Designing a minibinder against ketohydroxyglutarate aldolase

The target is ketohydroxyglutarate aldolase from Actinophytocola xanthii, possibly just one domain of it. The site lies mostly on its beta strands, with a neighbouring helix and loop.

Target sequence: MERVTVTIEDGADFSTVVEALRRAGFTVAEPLETLGVVTGTVERDALASLSAVPGVSDVERQYEIQLPPPDAPVQ

Starting binder, 71 residues: GIDIEIFQQGKKLFLAYVRYEDEDNYEQAWFLVLIENENTITISQLGEFSKMLDKVRQMIVDKVLEIVKSQ

The predicted pose of the binder on its target:
């Protein structure tokens, strides 16, 4: 499973594109409609299919950053 | 140089507007920043951006954490 962020074109209908993404194998985590963005997961084999969905402007993998535990020295 | 502006959109949701400029290059992009839990931040670029990505991401994290700490 790959964690991704999908950017939806300004002129596209957000709900319609998100539903098409689901049909292509995308599992929605956070729909950020006001930003034209939706986050979620997809199987590695289906990742390329997301870019082919009409109304999708971009598909990017999320970059995850681990923070130190609260009681650990940070400097 | 690198210029970063942070815009808080929610308790755990931020946007970062990043501009990079040197003598020969200019790049800009929005970055989506989510605090997933107490130990994890995710960053997604929302456009083409390539210059000094590791440094840019660390600067975004530092600025976001500074804002959170001040609240």
């Amino acid at each position: 499973m790959e964690r991704v962020t999908v950017t939806i074109e300004d002129g596209a209908d957000f709900s319609t594109v998100v539903e098409a993404l689901r049909r292509a194998g995308f599992t929605v985590a956070e729909p950020l409609e006001t930003l034209g963005v939706v986050t979620g997961t997809v199987e590695r084999d289906a990742l390329a299919s997301l870019s082919a969905v009409p109304g999708v402007s971009d598909v990017e993998r999320q970059y995850e950053i681990q923070l130190p535990p609260p009681d650990a020295p940070v400097q | 140089g690198i210029d970063i502006e942070i815009f808080q959109q929610g308790k755990k949701l931020f946007l970062a507007y990043v501009r990079y400029e040197d003598e020969d290059n200019y790049e800009q992009a929005w970055f989506l920043v989510l605090i997933e839990n107490e130990n994890t931040i995710t960053i997604s670029q929302l456009g083409e951006f390539s210059k000094m990505l590791d440094k840019v991401r660390q600067m975004i994290v530092d600025k976001v954490l500074e804002i959170v700490k001040s609240q």

All structures and binding effects here come from computer prediction, not from experiments.

The binder's fourth strand and the preceding loop form backbone hydrogen bonds with target Tyr63, Ile65 and Leu67, and its helix rests against the same residues. Binder leucines meet target Leu32, Leu35 and Val37. Each mutant is built on the baseline, the best design so far, and compared with it.

Is it worth changing binder Gln9 to Glu, Leu32 to Lys and Arg57 to Ile?

Prediction: Probably not; binding is expected to fall sharply. In the baseline, these residues respectively graze target Leu35, press against target Leu32 and lie on target Tyr63. The mutant cannot be placed reliably, so its contacts are unknown. A charge among leucines may be costly, but no single mutation can be blamed.

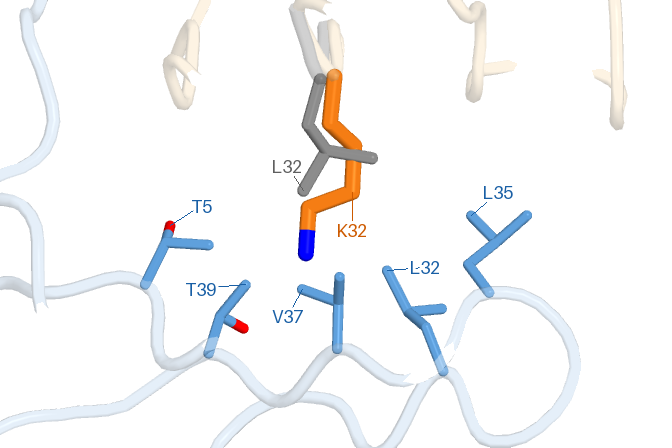
Binder Leu32 to Lys, overlaid on the earlier pose, with the old side chain gray, the new one orange and target residues, including Leu32, Leu35 and Val37, blue. Each close-up shows one of several predicted models, with close polar atoms joined by dashes; some don't hold up in repeat predictions, and the text doesn't count them.

What do binder Gln9 to Glu, Lys12 to Asn and Asn39 to Thr do to binding?

Prediction: They enhance modelled binding, and all three enter the baseline. Position 9 loses its faint touch on target Leu35, position 12 has no lasting contact either way, and loop position 39 keeps its backbone hydrogen bond to target Leu67. These contacts do not explain the gain.

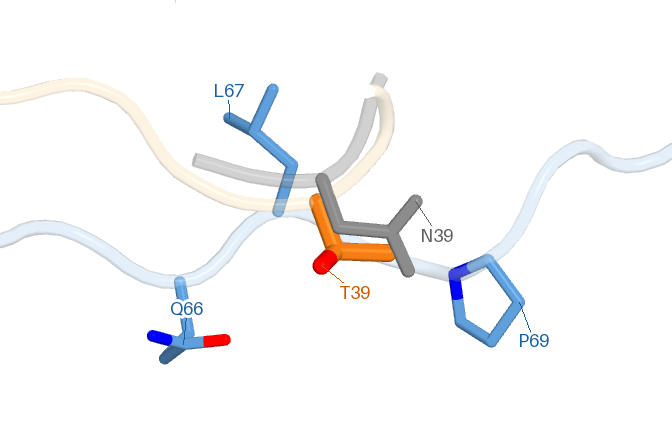
Binder Asn39 to Thr beside target Gln66, Leu67 and Pro69.

Is binder Leu34 to Lys a good idea or a bad one?

Prediction: Neither, really. Computed binding holds about steady, and the baseline stays. On the third strand, leucine only brushes target Glu30 and Thr39, whereas lysine forms a salt bridge with Glu30. Binder Glu36 also settles against target Arg3. The cost of stripping water from the new charge pair may offset its attraction.

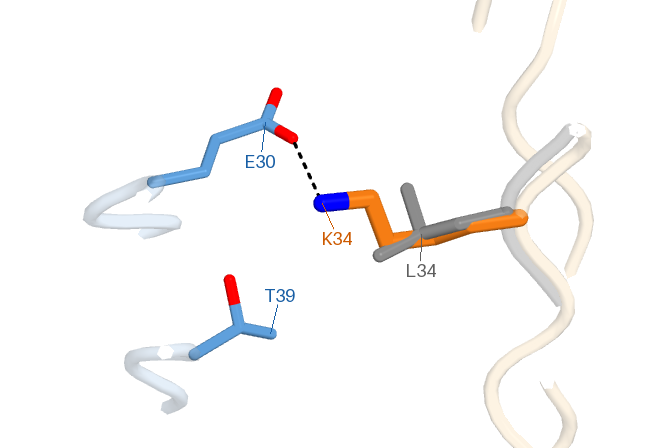
Binder Leu34 to Lys beside target Glu30 and Thr39.

Does binder Arg57 to Ser compromise recognition of the target?

Prediction: Yes, binding is expected to weaken. The helix arginine lies against target Tyr63, while serine hydrogen bonds to it. Binder Ile43 gains contact with that tyrosine, but binder Gln45 loses contact with target Glu60. A small polar group seems a poor substitute for arginine's long, charged side chain.

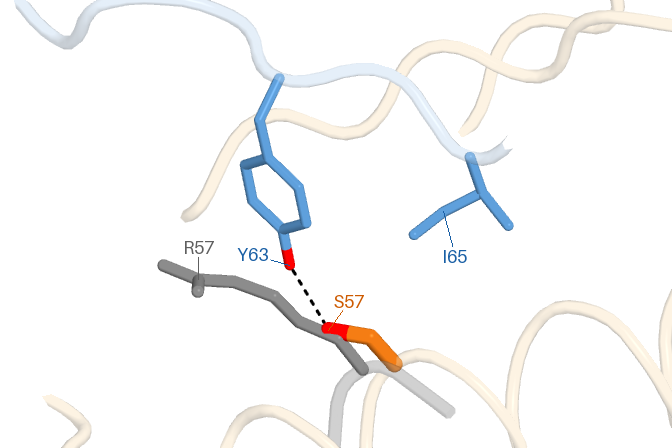
Binder Arg57 to Ser beside target Tyr63 and Ile65.

Do binder Leu34 to His and Leu46 to Arg leave binding better or worse than the baseline?

Prediction: Far worse, with no dependable model of the complex. Beforehand, Leu34 lightly touches target Glu30 and Thr39, and loop residue Leu46 skims target Thr5, Thr7 and Val37. That uncharged patch may not accommodate arginine, though the histidine could also contribute.

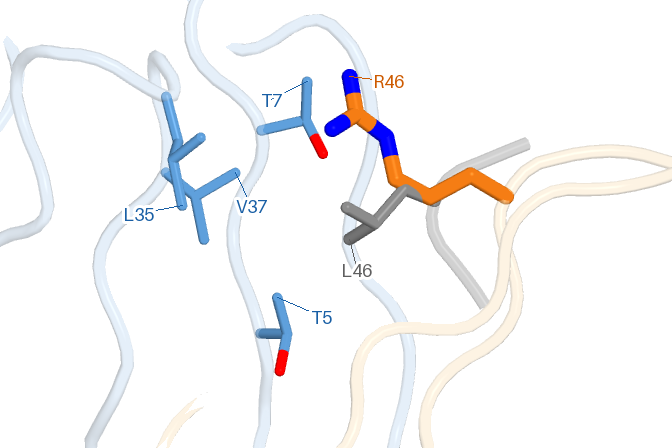
Binder Leu46 to Arg beside target Thr5, Thr7, Leu35 and Val37.

What is the verdict on binder Leu15 to Phe with Thr39 to Gln?

Prediction: Unfavourable, with much weaker binding expected and no trustworthy placement. In the baseline, second-strand Leu15 rests on target Leu35, and Thr39 bonds to target Leu67 through its backbone. Glutamine could in principle keep that bond, so the bulky ring is a suspect, though an unproven one.

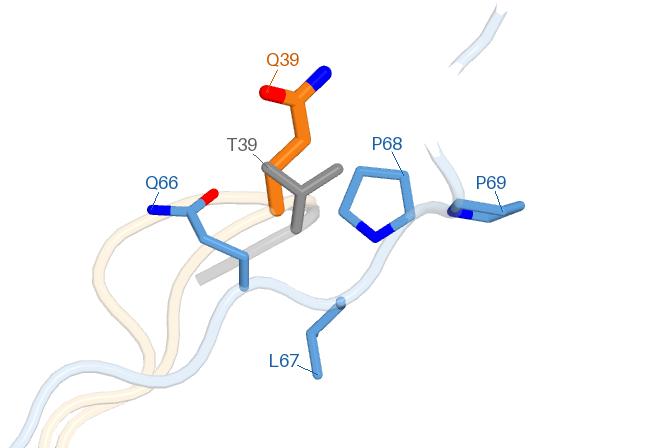
Binder Thr39 to Gln beside target Gln66, Leu67, Pro68 and Pro69.

Is binder Leu15 to Phe worth making together with Leu34 to Ser?

Prediction: Probably not; a large loss of binding is predicted. Phenylalanine meets target Leu35 as leucine does, while serine gives up the light contacts with target Glu30 and Thr39. The ring may fit less well, or serine may weaken the strand; the two effects cannot be separated.

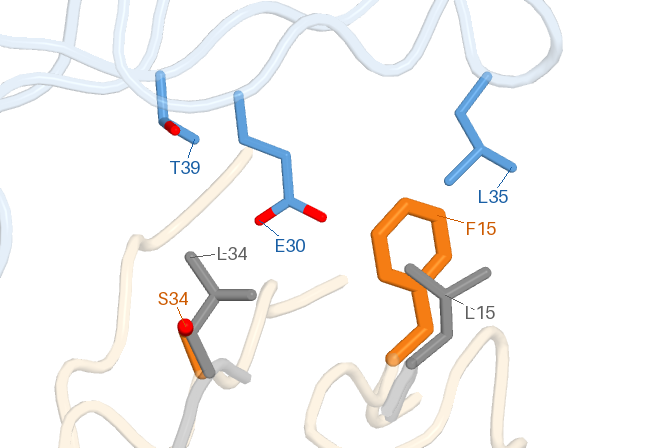
Binder Leu15 to Phe and Leu34 to Ser beside target Glu30, Leu35 and Thr39.

How does binder Arg57 to Gln affect binding?

Prediction: It severely impairs modelled binding. Glutamine still lies against target Tyr63, but binder Gln45 again loses contact with target Glu60. Touching the tyrosine is apparently not enough. Aromatic rings attract positive groups, and both glutamine and serine lack arginine's charge.

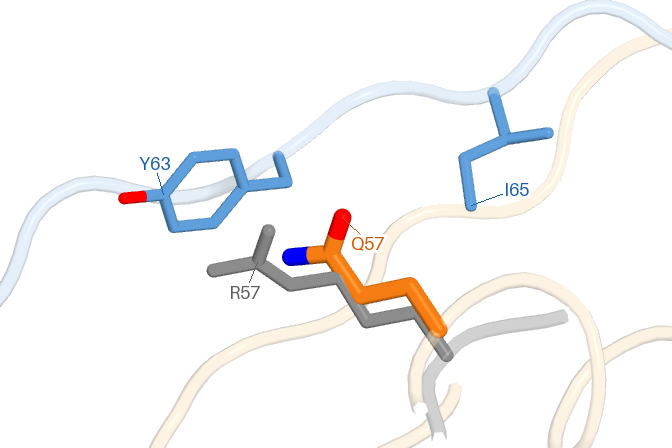
Binder Arg57 to Gln beside target Tyr63 and Ile65.

Binder Glu48 to Lys: good idea or bad idea?

Prediction: Good idea; computed affinity rises, and Lys48 joins the baseline. Neither residue at this loop position holds a consistent contact in this comparison, so direct contacts offer no explanation. Reversing the charge may suit the acidic target surface around Asp58 and Glu60.

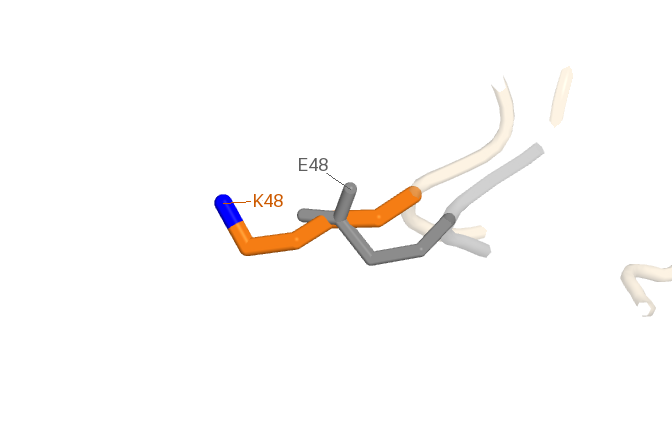
Binder Glu48 to Lys, with no target residue close enough to be drawn.

Do binder Arg57 to Glu and Leu65 to Met compromise recognition?

Prediction: Yes, badly, and the mutant finds no convincing position on the target. The original helix residues lean on target Tyr63 and Leu67, respectively. The loss fits the other replacements of Arg57, although methionine's share is unknown.

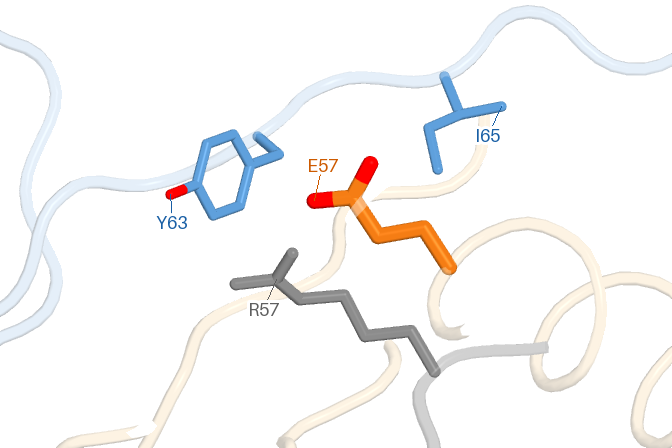
Binder Arg57 to Glu beside target Tyr63 and Ile65.

Is binding better or worse with binder Leu13 to Ala, Leu15 to Phe and Leu34 to Ile?

Prediction: Much worse. Leu13 sits against target Leu32, whereas alanine only grazes target Leu35. Position 15 keeps its contact with target Leu35, and position 34 shifts its faint touch from target Thr39 to target Glu30 and Leu32. Binder Glu9 gains contact with target Leu35, but binder Gln45 and Leu46 lose their packing against target Glu60 and Val37. Together the mutations probably loosen the hydrophobic fit.

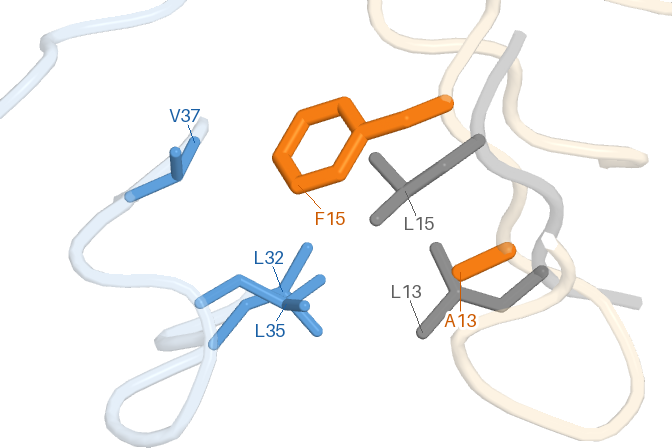
Binder Leu15 to Phe and Leu13 to Ala beside target Leu32, Leu35 and Val37.

What is the verdict on binder Leu13 to Phe with Leu32 to Ile?

Prediction: Strongly unfavourable for binding, with no reliable bound arrangement. Both original leucines contact target Leu32 from neighbouring strands. Since the replacements are also hydrophobic, shape probably matters at one or both positions.

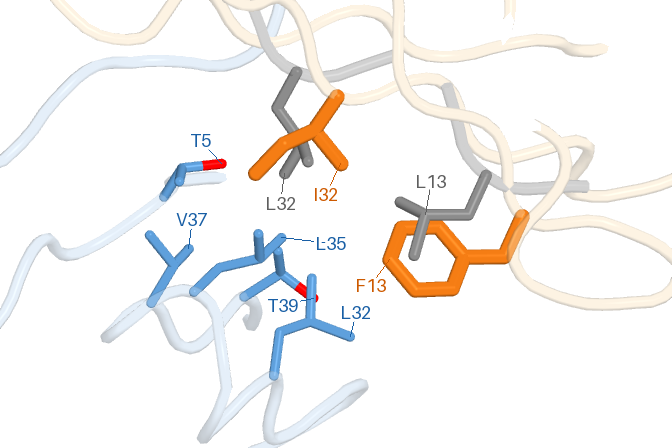
Binder Leu32 to Ile and Leu13 to Phe beside target Leu32, Leu35 and Val37.

Are binder Gln45 to Asn and Gly47 to Asp worth making?

Prediction: Probably not; binding is predicted to drop steeply. Fourth-strand position 45 still meets target Glu60, but loop position 47 loses its slight contact with target Asp58 and Glu60. Those acids may repel aspartate, or the loop may need glycine's flexibility. The shorter asparagine could matter too.

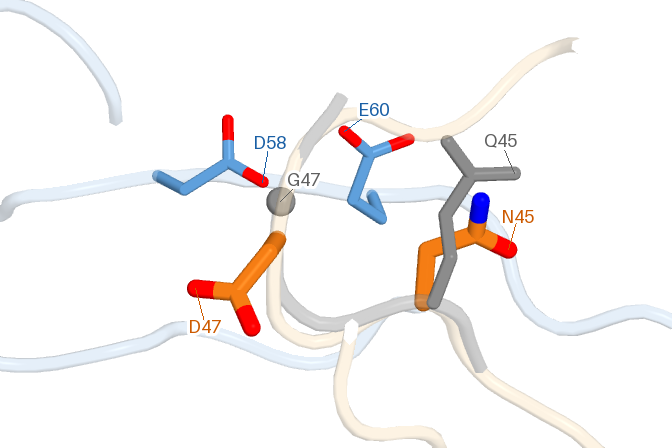
Binder Gln45 to Asn and Gly47 to Asp beside target Asp58 and Glu60.

What does binder Leu15 to Asn do to binding?

Prediction: It greatly impairs computed binding. Leucine nestles against target Leu35, which the polar asparagine scarcely reaches, and a new contact there from binder Glu9 does not compensate. Alongside the phenylalanine mutants, this suggests a need for a hydrophobic side chain of leucine's size.

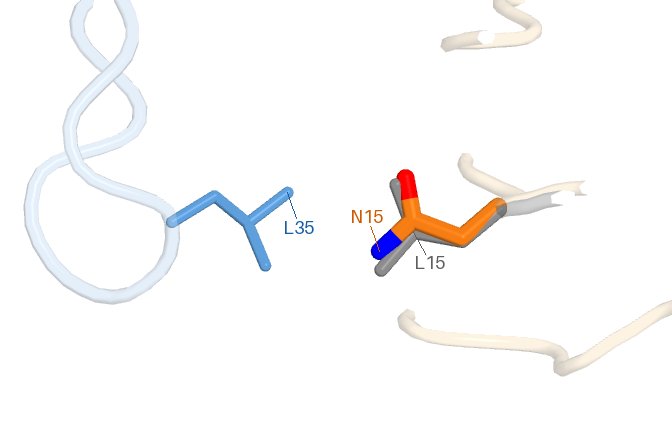
Binder Leu15 to Asn beside target Leu35.

Is binder Val61 to Ile a good or bad idea?

Prediction: Neither; expected binding is about level, and the baseline keeps valine. Both side chains reach from the helix to target Ile65, so the extra carbon seems tolerated without adding much.

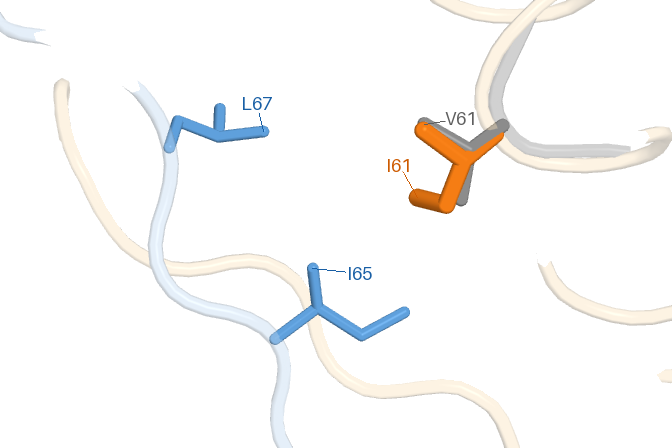
Binder Val61 to Ile beside target Ile65 and Leu67.

Do binder Phe31 to Trp and Leu34 to Lys compromise recognition?

Prediction: No, modelled recognition improves, and both are kept. Third-strand position 31 has no persistent target contact before or after. Position 34 trades a light touch on target Thr39 for a salt bridge with target Glu30. Lysine alone is neutral on an earlier baseline, so tryptophan may help indirectly, but the gain belongs to the pair.

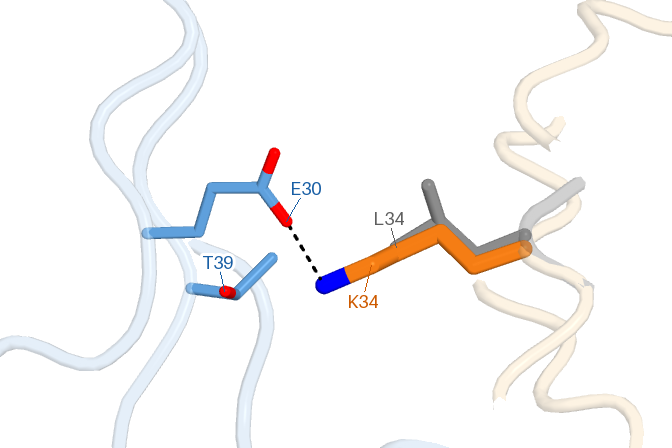
Binder Leu34 to Lys beside target Glu30 and Thr39.

This mutant is the best design overall, predicted to bind far better than the start. It carries Glu9, Asn12, Trp31, Lys34, Thr39 and Lys48.

Final binder: GIDIEIFQEGKNLFLAYVRYEDEDNYEQAWWLVKIENETTITISQLGKFSKMLDKVRQMIVDKVLEIVKSQ

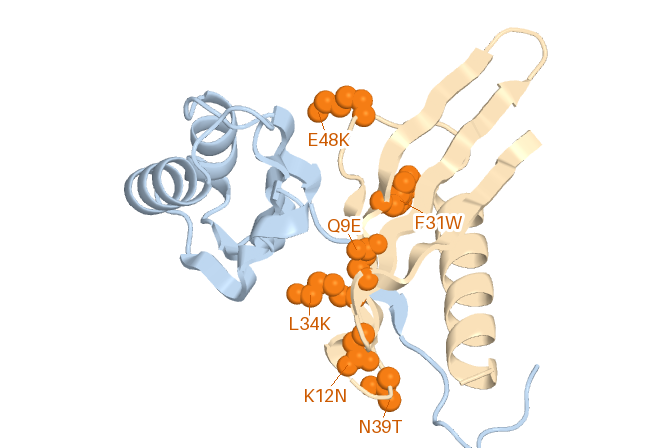
The final complex, with the target pale blue, the binder pale orange and side chains that differ from the start as orange spheres.

The predictions favour a binder whose backbone at positions 39, 41 and 43 pairs with target Leu67, Ile65 and Tyr63. On the binder helix, they favour arginine at 57 against target Tyr63, accept valine or isoleucine at 61, and retain leucine at 65. Binder leucines at 13, 15, 32 and 46 cover target Leu32, Leu35 and Val37.

Around this core, the favoured design matches charges. In the final model, binder Lys34, Glu36 and Lys48 form salt bridges with target Glu30, Arg3 and Asp58, and the backbone of binder Gly47 also bonds to that aspartate. The predictions argue against replacing binder Arg57 or making Leu15 polar. Less certainly, since these mutations come in combinations, they discourage charged or reshaped side chains in the leucine patch and an acid facing target Asp58 and Glu60.